The starting design is an antibody Fv, with heavy (HC) and light (LC) chains each numbered sequentially, directed at a GSKIP domain-containing protein from Bdelloidea. All structures and binding outcomes here are computed, not measured.

Target: MNERSGEQGDFLAEAQLAINDVGDGIVAEKNLSKRLNNPDDMSTGYINIKSNSNKEYCIELSLKGYRIVGYHFDDNNQPSNIYYESLQALLTNESKSYVNSFAESLQQKLFATKHQLEQDQDNDDDDDDDKDHNSNSDKQNKE

Starting design, the first template: VH: EVQLVESGGGLVQPGGSLRLSCAASGFTFSSNVMSWVRQAPGKGLEWVSLIFADGSANYADSVKGRFIISRDNSKNTLYLQMNSLRAEDTAVYYCARVAFLFALDVWGQGTTVTVSS VL: DIQLTQSPSFLSASVGDRVTITCRASQGTGSSVAWYQQKPGKAPKLLIYGTTKLQSGVPSRFSGSGSGTEFKLTISSLQPEDFATYYCQQPNDDDRLTFGQGTRLEIK

Here is the predicted structure of the unmutated complex.
């Protein structure tokens, strides 16, 4: 019933949730490591990330946070001593390509939002033959 | 429902020993880091010890060498063996689950240890 | 070892007030802080973890902020049930935990 009260210590499940939160297109590839993850050992989760510049990272999630443990998929031979509180924080600090891709995605969302607001204002003023267009513009509000 | 229930507190003489227990339910005990925290009467919280899933443990300097944290994963139980007890060990002892970034997200109600002649 | 010093140690405030409690670490470790509320005769309750993340079931009037060596817990509009003692906590580099000395918040 209470989903959060039973989830502590399952960092393999947390790793999957962290991957899901990375937006599509912000990295080239994201998956859980089939080789490093052990379903019987929930104290760690391992994440593979390939940036849009084709750099690879293997990332360990544990009680201590997120850290890079290797620079190829499924590689845990170069563990960093630097821990982050989120996958986003790690990628922001360690991957220039991620920062650029995230900034571009955010800029596109802000542009679309501004465009929506400008259309709503114009449609209030120009609704004579555009009332159907105003309703068409309002279809972006159907979500 | 996640629960932690401490037991084994009581009155003990200085130099004596006492073993506290913490029964865990509602979560996978064997994969979680567990901790003891104490609070002397009218005072603040003081971390005592923690134990990882693999049995490795850390201790506060004030108890190191006298207290032994342990776990029995088959019984979902955390223990604290307290030896060479001193008056300053008088406190309510809480069992807690250690969650992400070492936050203590679940606490028991505590068991009272009084060290007095 | 890190020492955590809370200020103020004691605070008197009225319902509806905005309250800020500061936790200062003796050195920066890059570690986040957790905040706890404790009422008399009760076990502590986790409010904030990871410096800013609200624990499930905690009212949104609680918030956390800070970085480096200085962290803050803010209650945006104090309610009668918020009169309690508040503690900050942080892990050190050796996976040992430290609590601040506590801040007792009372009704004015």
């Amino acid at each position: 019933m209470n989903e959060r009260s039973g989830e502590q210590g399952d960092f393999l499940a947390e790793a999957q949730l962290a991957i899901n939160d990375v937006g599509d297109g912000i990295v080239a590839e994201k998956n859980l490591s089939k080789r490093l993850n052990n379903p019987d050992d929930m104290s760690t989760g391992y994440i593979n990330i390939k940036s849009n510049s084709n750099k690879e990272y293997c990332i360990e999630l544990s009680l201590k946070g997120y850290r890079i443990v290797g620079y190829h998929f499924d590689d845990n031979n170069q563990p960093s001593n630097i821990y982050y509180e989120s996958l986003q924080a790690l990628l922001t600090n360690e991957s220039k390509s991620y920062v650029n891709s995230f900034a571009e995605s955010l800029q596109q969302k802000l542009f679309a939002t501004k465009h929506q607001l400008e259309q709503d204002q114009d449609n209030d003023d120009d609704d004579d033959d555009d009332k159907d267009h105003n309703s068409n513009s309002d279809k972006q509000n159907k979500e | 429902e996640v629960q932690l229930v401490e037991s084994g507190g009581g009155l003990v003489q200085p130099g004596g020993s006492l073993r506290l227990s913490c029964a865990a339910s509602g979560f996978t005990f064997s994969s979680n880091v567990m901790s003891w925290v104490r609070q002397a009467p009218g005072k603040g919280l003081e971390w005592v010890s923690l134990i990882f899933a693999d049995g490795s443990a850390n201790y506060a300097d004030s108890v190191k060498g006298r207290f032994i944290i342990s776990r029995d994963n088959s019984k979902n139980t955390l223990y604290l063996q307290m030896n060479s007890l001193r008056a300053e060990d008088t406190a309510v002892y809480y069992c807690a689950r250690v969650a992400f970034l070492f936050a203590l997200d679940v606490w028991g109600q505590g068991t009272t240890v009084t060290v007095s002649s | 070892d890190i020492q955590l010093t809370q200020s103020p140690s004691f605070l008197s405030a009225s319902v509806g007030d905005r309250v800020t409690i500061t936790c200062r670490a003796s050195q920066g470790t890059g570690s986040s802080v957790a905040w706890y509320q404790q009422k008399p005769g009760k076990a502590p309750k986790l409010l904030i973890y990871g410096t800013t993340k609200l624990q499930s079931g905690v009212p949104s009037r609680f918030s956390g902020s800070g970085s480096g060596t200085e962290f803050k817990l803010t209650i945006s509009s104090l309610q009668p049930e918020d009169f309690a003692t508040y503690y900050c906590q942080q892990p050190n580099d050796d996976d040992r935990l430290t609590f601040g000395q506590g801040t007792r918040l009372e009704i004015k």

CDR-H3 dominates the interface. HC F100 rests against target F11, L61, G65 and Y66, while HC L101 makes a backbone hydrogen bond with target L63 and touches E85. HC F102 lies across target L63 and K64, and LC D95 forms a salt bridge with that lysine.

The first design substitutes D to G at HC position 54 and S to P at LC position 32. The predicted result is a large setback. Neither original residue steadily touches the target, so contacts do not explain why the variant cannot be placed reliably.

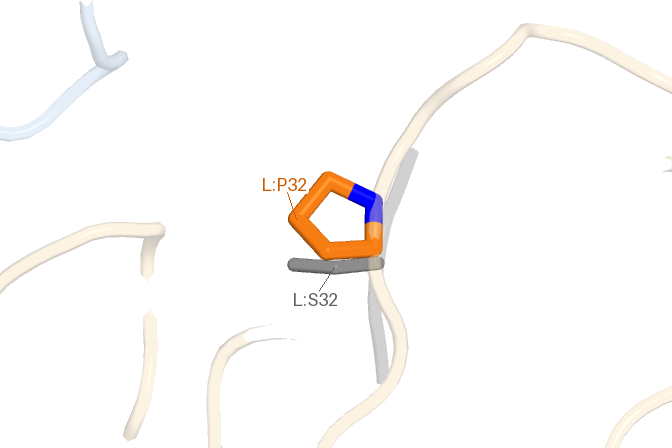
S to P at LC position 32, with no target residue near enough to draw; close-ups show old side chains gray, new ones orange and target residues blue. The close-ups each come from a single predicted structure, whose polar contacts are dashed; the discussion ignores those that don't recur across predictions.

Design 2 makes four HC substitutions: F to Y at position 27, R to F at 97, L to V at 101 and F to Y at 102. In predicted binding, it is a long step backward. No dependable pose emerges. HC R97, L101 and F102 all touch the target in the template, so the cause cannot be isolated.

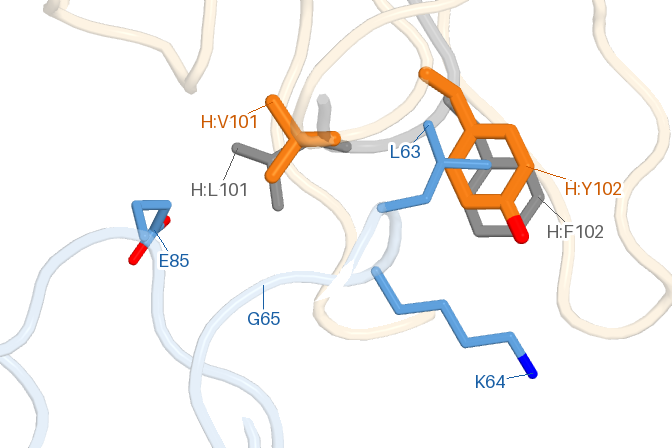
L to V at HC position 101 and F to Y at 102, with target L63, K64, G65 and E85.

When design 3 introduces A to D at HC position 53, A to K at HC 103, S to T at LC 31 and D to N at LC 93, predicted binding improves. The pose shifts, HC K103 forms a salt bridge with target E3, and LC K53 meets target E85. LC N93 grazes target K64, while HC D53 and LC T31 make no steady contact. The new charge pair may help, but all four substitutions enter the template together.

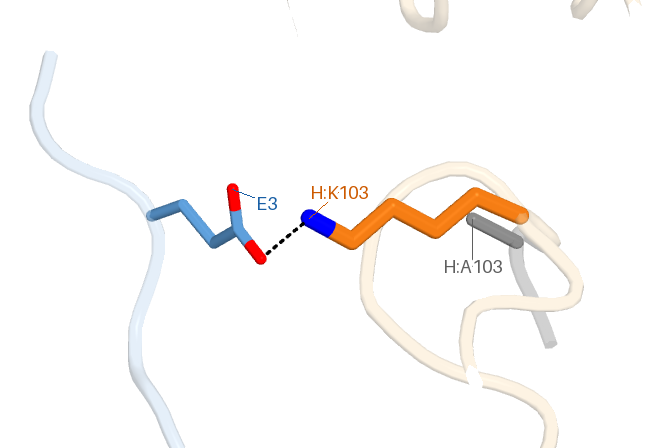
A to K at HC position 103, with target E3.

Design 4 substitutes S to R at HC position 31 and V to F at HC 98. The computed outcome is a major setback. The template's serine skims target Q8 and G9, and its valine contacts target L63. Both replacements are bulkier and may crowd the interface, though the pose is uncertain.

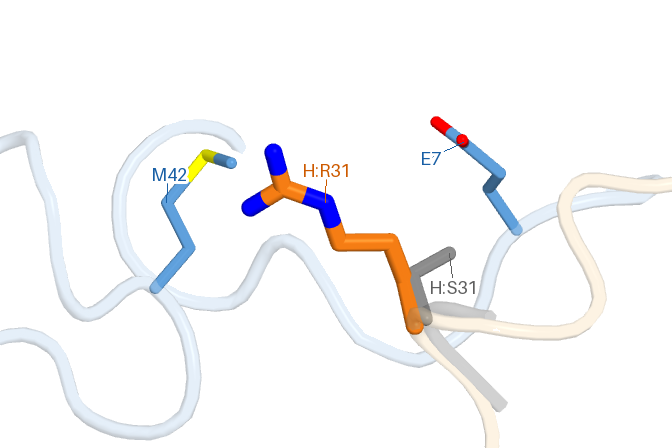
S to R at HC position 31, overlaid on the template's pose, with target E7 and M42.

Design 5, with T to P at HC position 28 and L to A at HC 101, falls far behind the template in predicted binding. Its placement is unresolved. HC T28 has no steady contact to lose, whereas alanine removes most of the leucine beside target E85, possibly loosening the neighbouring backbone bond to L63.

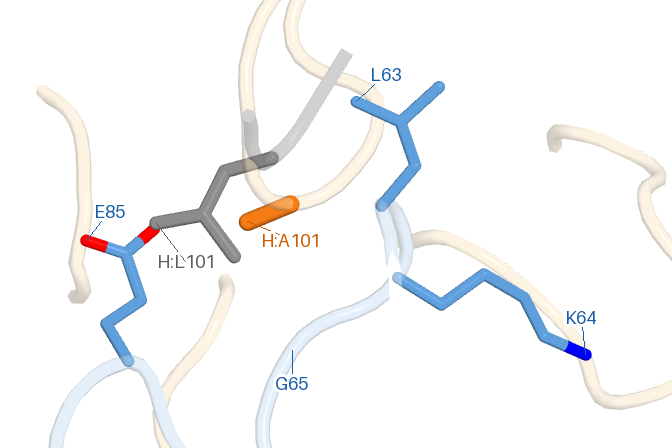
L to A at HC position 101, with target L63, K64, G65 and E85.

With N to I at HC position 32 and N to E at LC 93 in design 6, predicted binding holds steady. Isoleucine meets target Q8 as asparagine does, and glutamate only brushes target K64, forming no salt bridge. The template is unchanged.

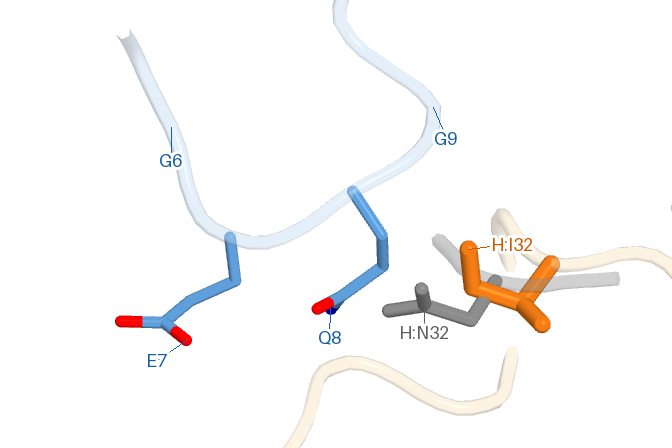
N to I at HC position 32, with target G6, E7, Q8 and G9.

Design 7 substitutes F to L at HC position 27 and D to V at LC 95. The prediction is a severe setback, without a trustworthy pose. Valine cannot reproduce the salt bridge to target K64, a plausible cause, although HC F27 may support its loop without touching the target.

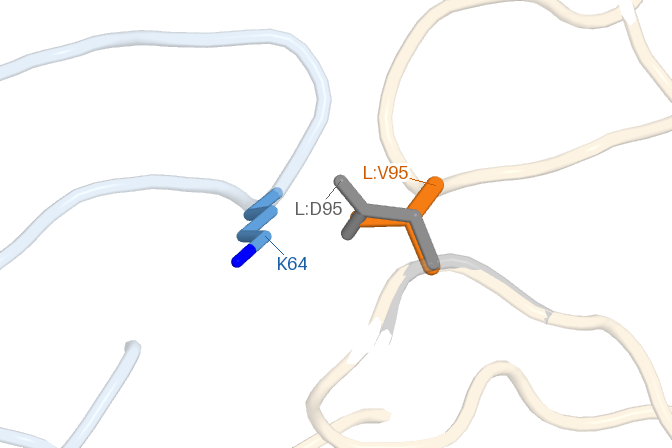
D to V at LC position 95, overlaid on the template's pose, with target K64.

Design 8, with D to G at HC position 54 and G to R at LC 30, is a predicted improvement and becomes the template. LC G30 only grazes target Y83, whereas the long arginine lies against target I82, probably adding contact surface. HC G54 makes no steady contact; its tolerance here points toward the proline as design 1's problem.

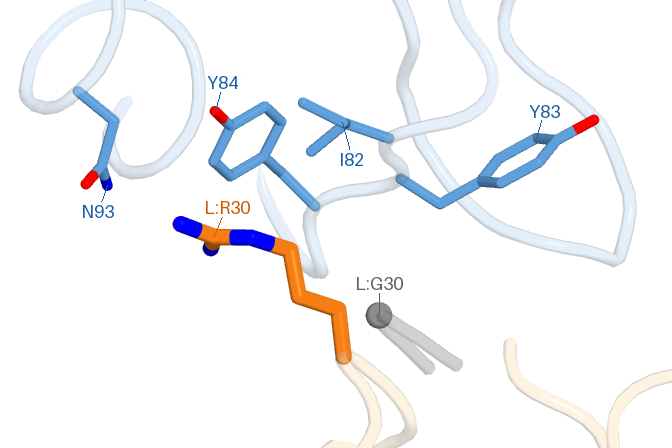
G to R at LC position 30, with target I82, Y83, Y84 and N93.

When design 9 introduces F to Y at HC position 100 and F to E at HC 102, predicted binding declines sharply. The pose is unreliable. A hydroxyl near target F11 and L61, or a charge against target L63, could be costly to bury in these nonpolar surroundings.

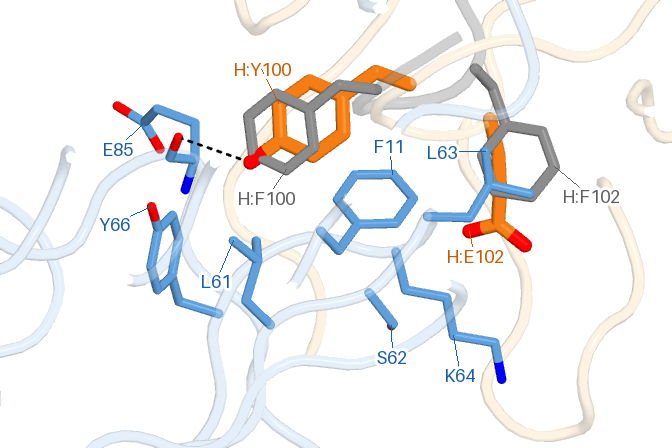
F to Y at HC position 100 and F to E at 102, with target F11, L61 to K64, Y66 and E85.

Design 10 substitutes N to S at HC position 32 and F to M at HC 102. The modelled result is a large improvement. HC M102 keeps the contacts with target L63 and K64 and adds a backbone hydrogen bond to L63, while HC S32 only skims target E7 and Q8. The pose shifts, and LC T29 and R30 hydrogen-bond to the backbone of target Y83 and N81, respectively. Flexible methionine and smaller serine may together permit this seating, and both join the template.

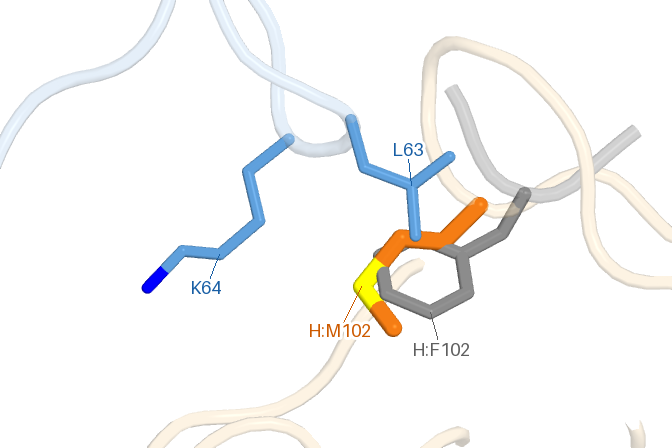
F to M at HC position 102, with target L63 and K64.

Design 11 combines S to T at HC position 31 with T to N at LC 29, R to G at LC 30 and S to P at LC 32. Predicted binding is far below the template's. HC T31 still brushes target Q8, but LC positions 29 and 31 lose their hydrogen bonds to target Y83, and position 30 its bond to N81. A new backbone bond from LC G30 to Y83 apparently cannot compensate.

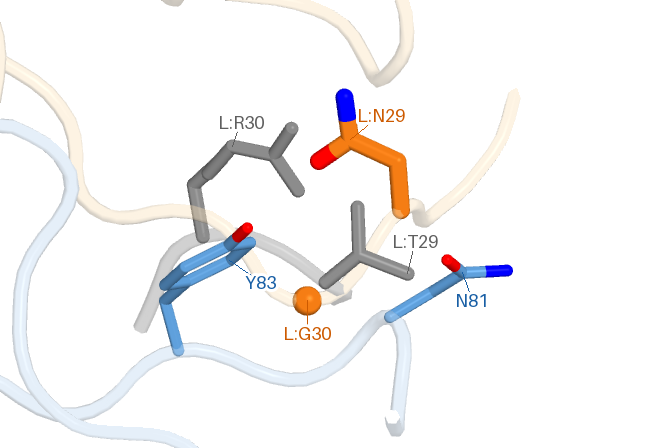
R to G at LC position 30 and T to N at 29, with target N81 and Y83.

With M to F at HC position 102, R to G at LC 30, T to S at LC 31 and S to P at LC 32 in design 12, predicted binding drops steeply. HC F102 lacks the backbone bond to target L63. The pose shifts and LC positions 30 to 32 lose steady contact, so both parts of the interface suffer.

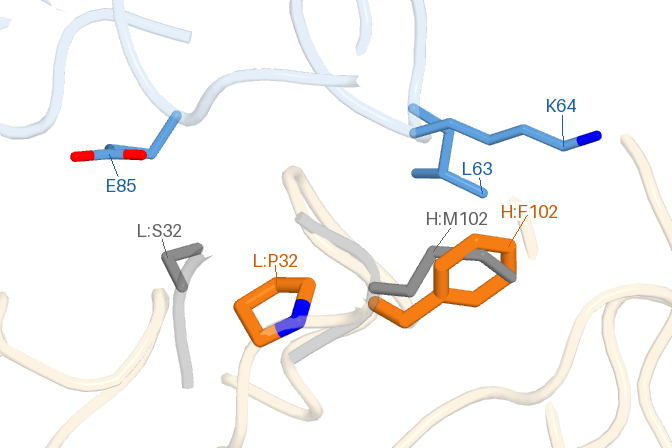
M to F at HC position 102 and S to P at LC 32, with target L63, K64 and E85.

Design 13 substitutes F to Y at HC position 52, G to D at HC 54, M to F at HC 102 and R to G at LC 30. The computed outcome is a large setback. Contacts at HC 52 and 54 stay marginal or absent. Position 102 loses its bond to target L63, LC G30 merely skims target I82 to Y84, and HC F100 leaves target Y66, suggesting a looser fit.

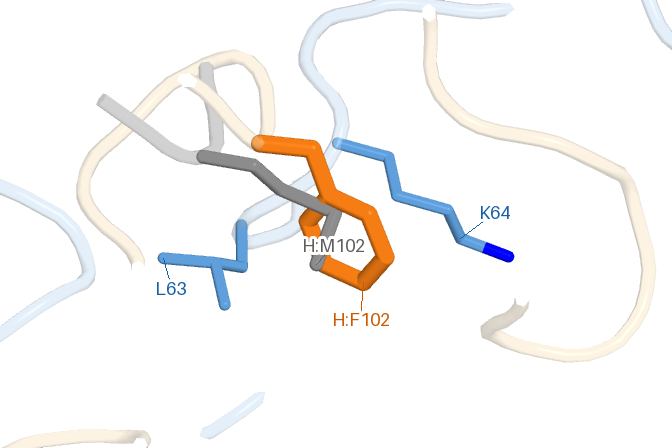
M to F at HC position 102, with target L63 and K64.

Design 14, with F to P at HC position 52 and F to L at HC 100, is a long step backward in predicted binding. No credible placement is found. Leucine may be too small to span target F11, L61 and Y66, while proline could distort CDR-H2.

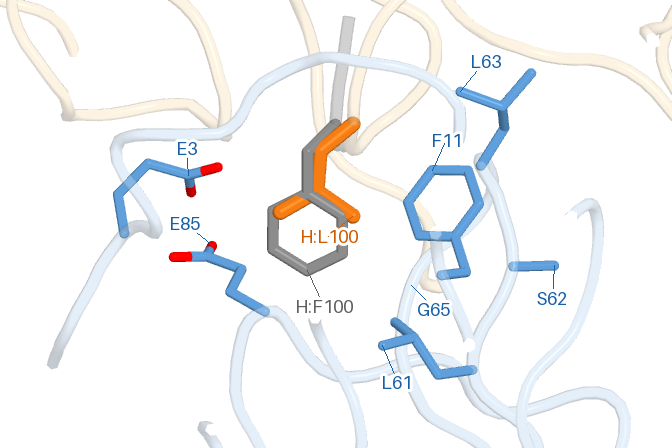
F to L at HC position 100, with nearby target residues including F11, L61, L63 and G65.

When design 15 introduces S to N at HC position 32, M to F at HC 102, R to G at LC 30 and T to S at LC 31, predicted binding declines markedly. HC N32 regains fuller contact with target Q8, but the pose shifts. The hydrogen bonds from HC 102 to target L63 and from CDR-L1 to target N81 and Y83 disappear, probably outweighing that gain.

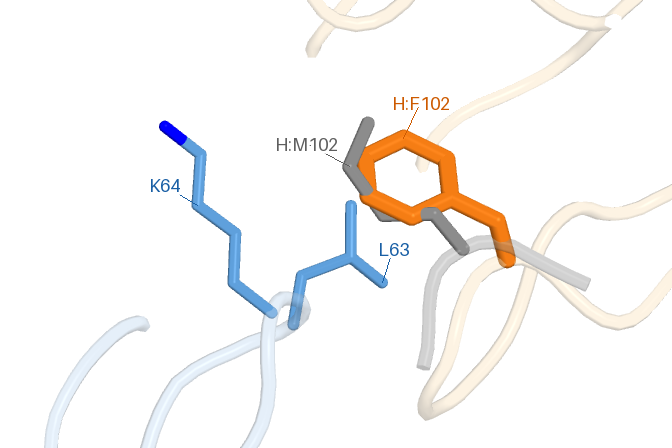
M to F at HC position 102, with target L63 and K64.

Design 16 substitutes V to M at HC position 98 and S to H at LC 32. The predicted result is a major setback. HC M98 contacts target L63 more fully, and LC H32 trades contact with target E85 for a hydrogen bond to the Y83 backbone. However, the pose shifts and LC T29 and R30 leave target N81, suggesting that the larger residues displace CDR-L1.

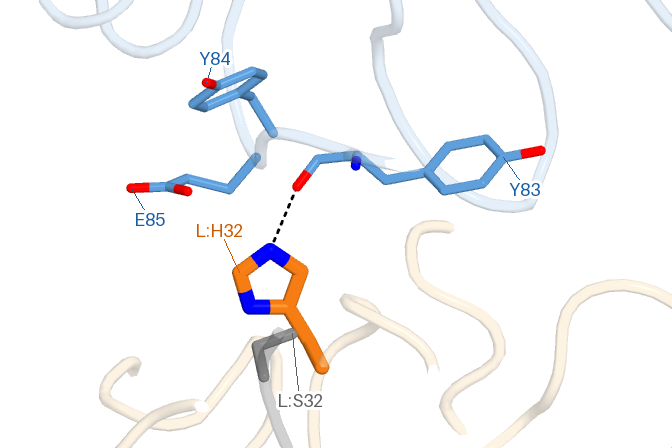
S to H at LC position 32, with the template overlaid on the new pose, beside target Y83, Y84 and E85.

Design 10 is the best overall, with a confidently modelled interface and far better predicted binding than the start.

Final design: VH: EVQLVESGGGLVQPGGSLRLSCAASGFTFSSSVMSWVRQAPGKGLEWVSLIFDGGSANYADSVKGRFIISRDNSKNTLYLQMNSLRAEDTAVYYCARVAFLMKLDVWGQGTTVTVSS VL: DIQLTQSPSFLSASVGDRVTITCRASQGTRTSVAWYQQKPGKAPKLLIYGTTKLQSGVPSRFSGSGSGTEFKLTISSLQPEDFATYYCQQPNNDDRLTFGQGTRLEIK

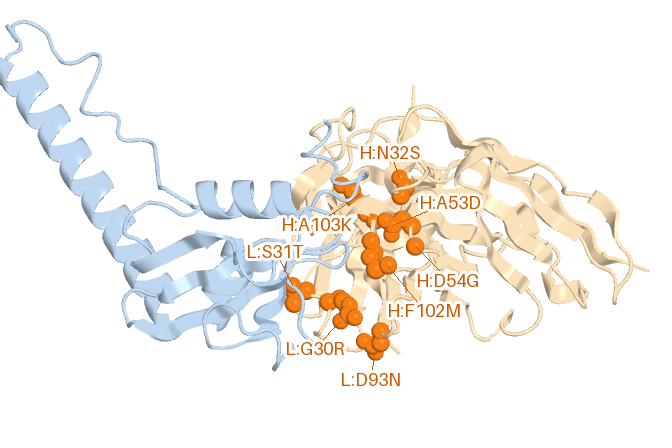
The final complex, target pale blue and binder pale orange, with side chains that differ from the start as orange spheres.

The predictions favor a binder that holds two parts of this target. At the first, phenylalanine at HC 100 covers target F11, L61 and Y66, leucine at HC 101 and methionine at HC 102 bond to the L63 backbone, and aspartate at LC 95 pairs with K64. At the second, LC T29, R30 and T31 hydrogen-bond to the backbone of target N81 and Y83, with a small serine at LC 32 beside E85.

Although tested only in combinations, the predictions disfavor shortening HC L101, replacing HC F100, removing the LC D95 charge, or reverting LC R30 to glycine. They also argue against aromatic or acidic residues at HC 102, extra bulk at HC 98, and proline or histidine at LC 32.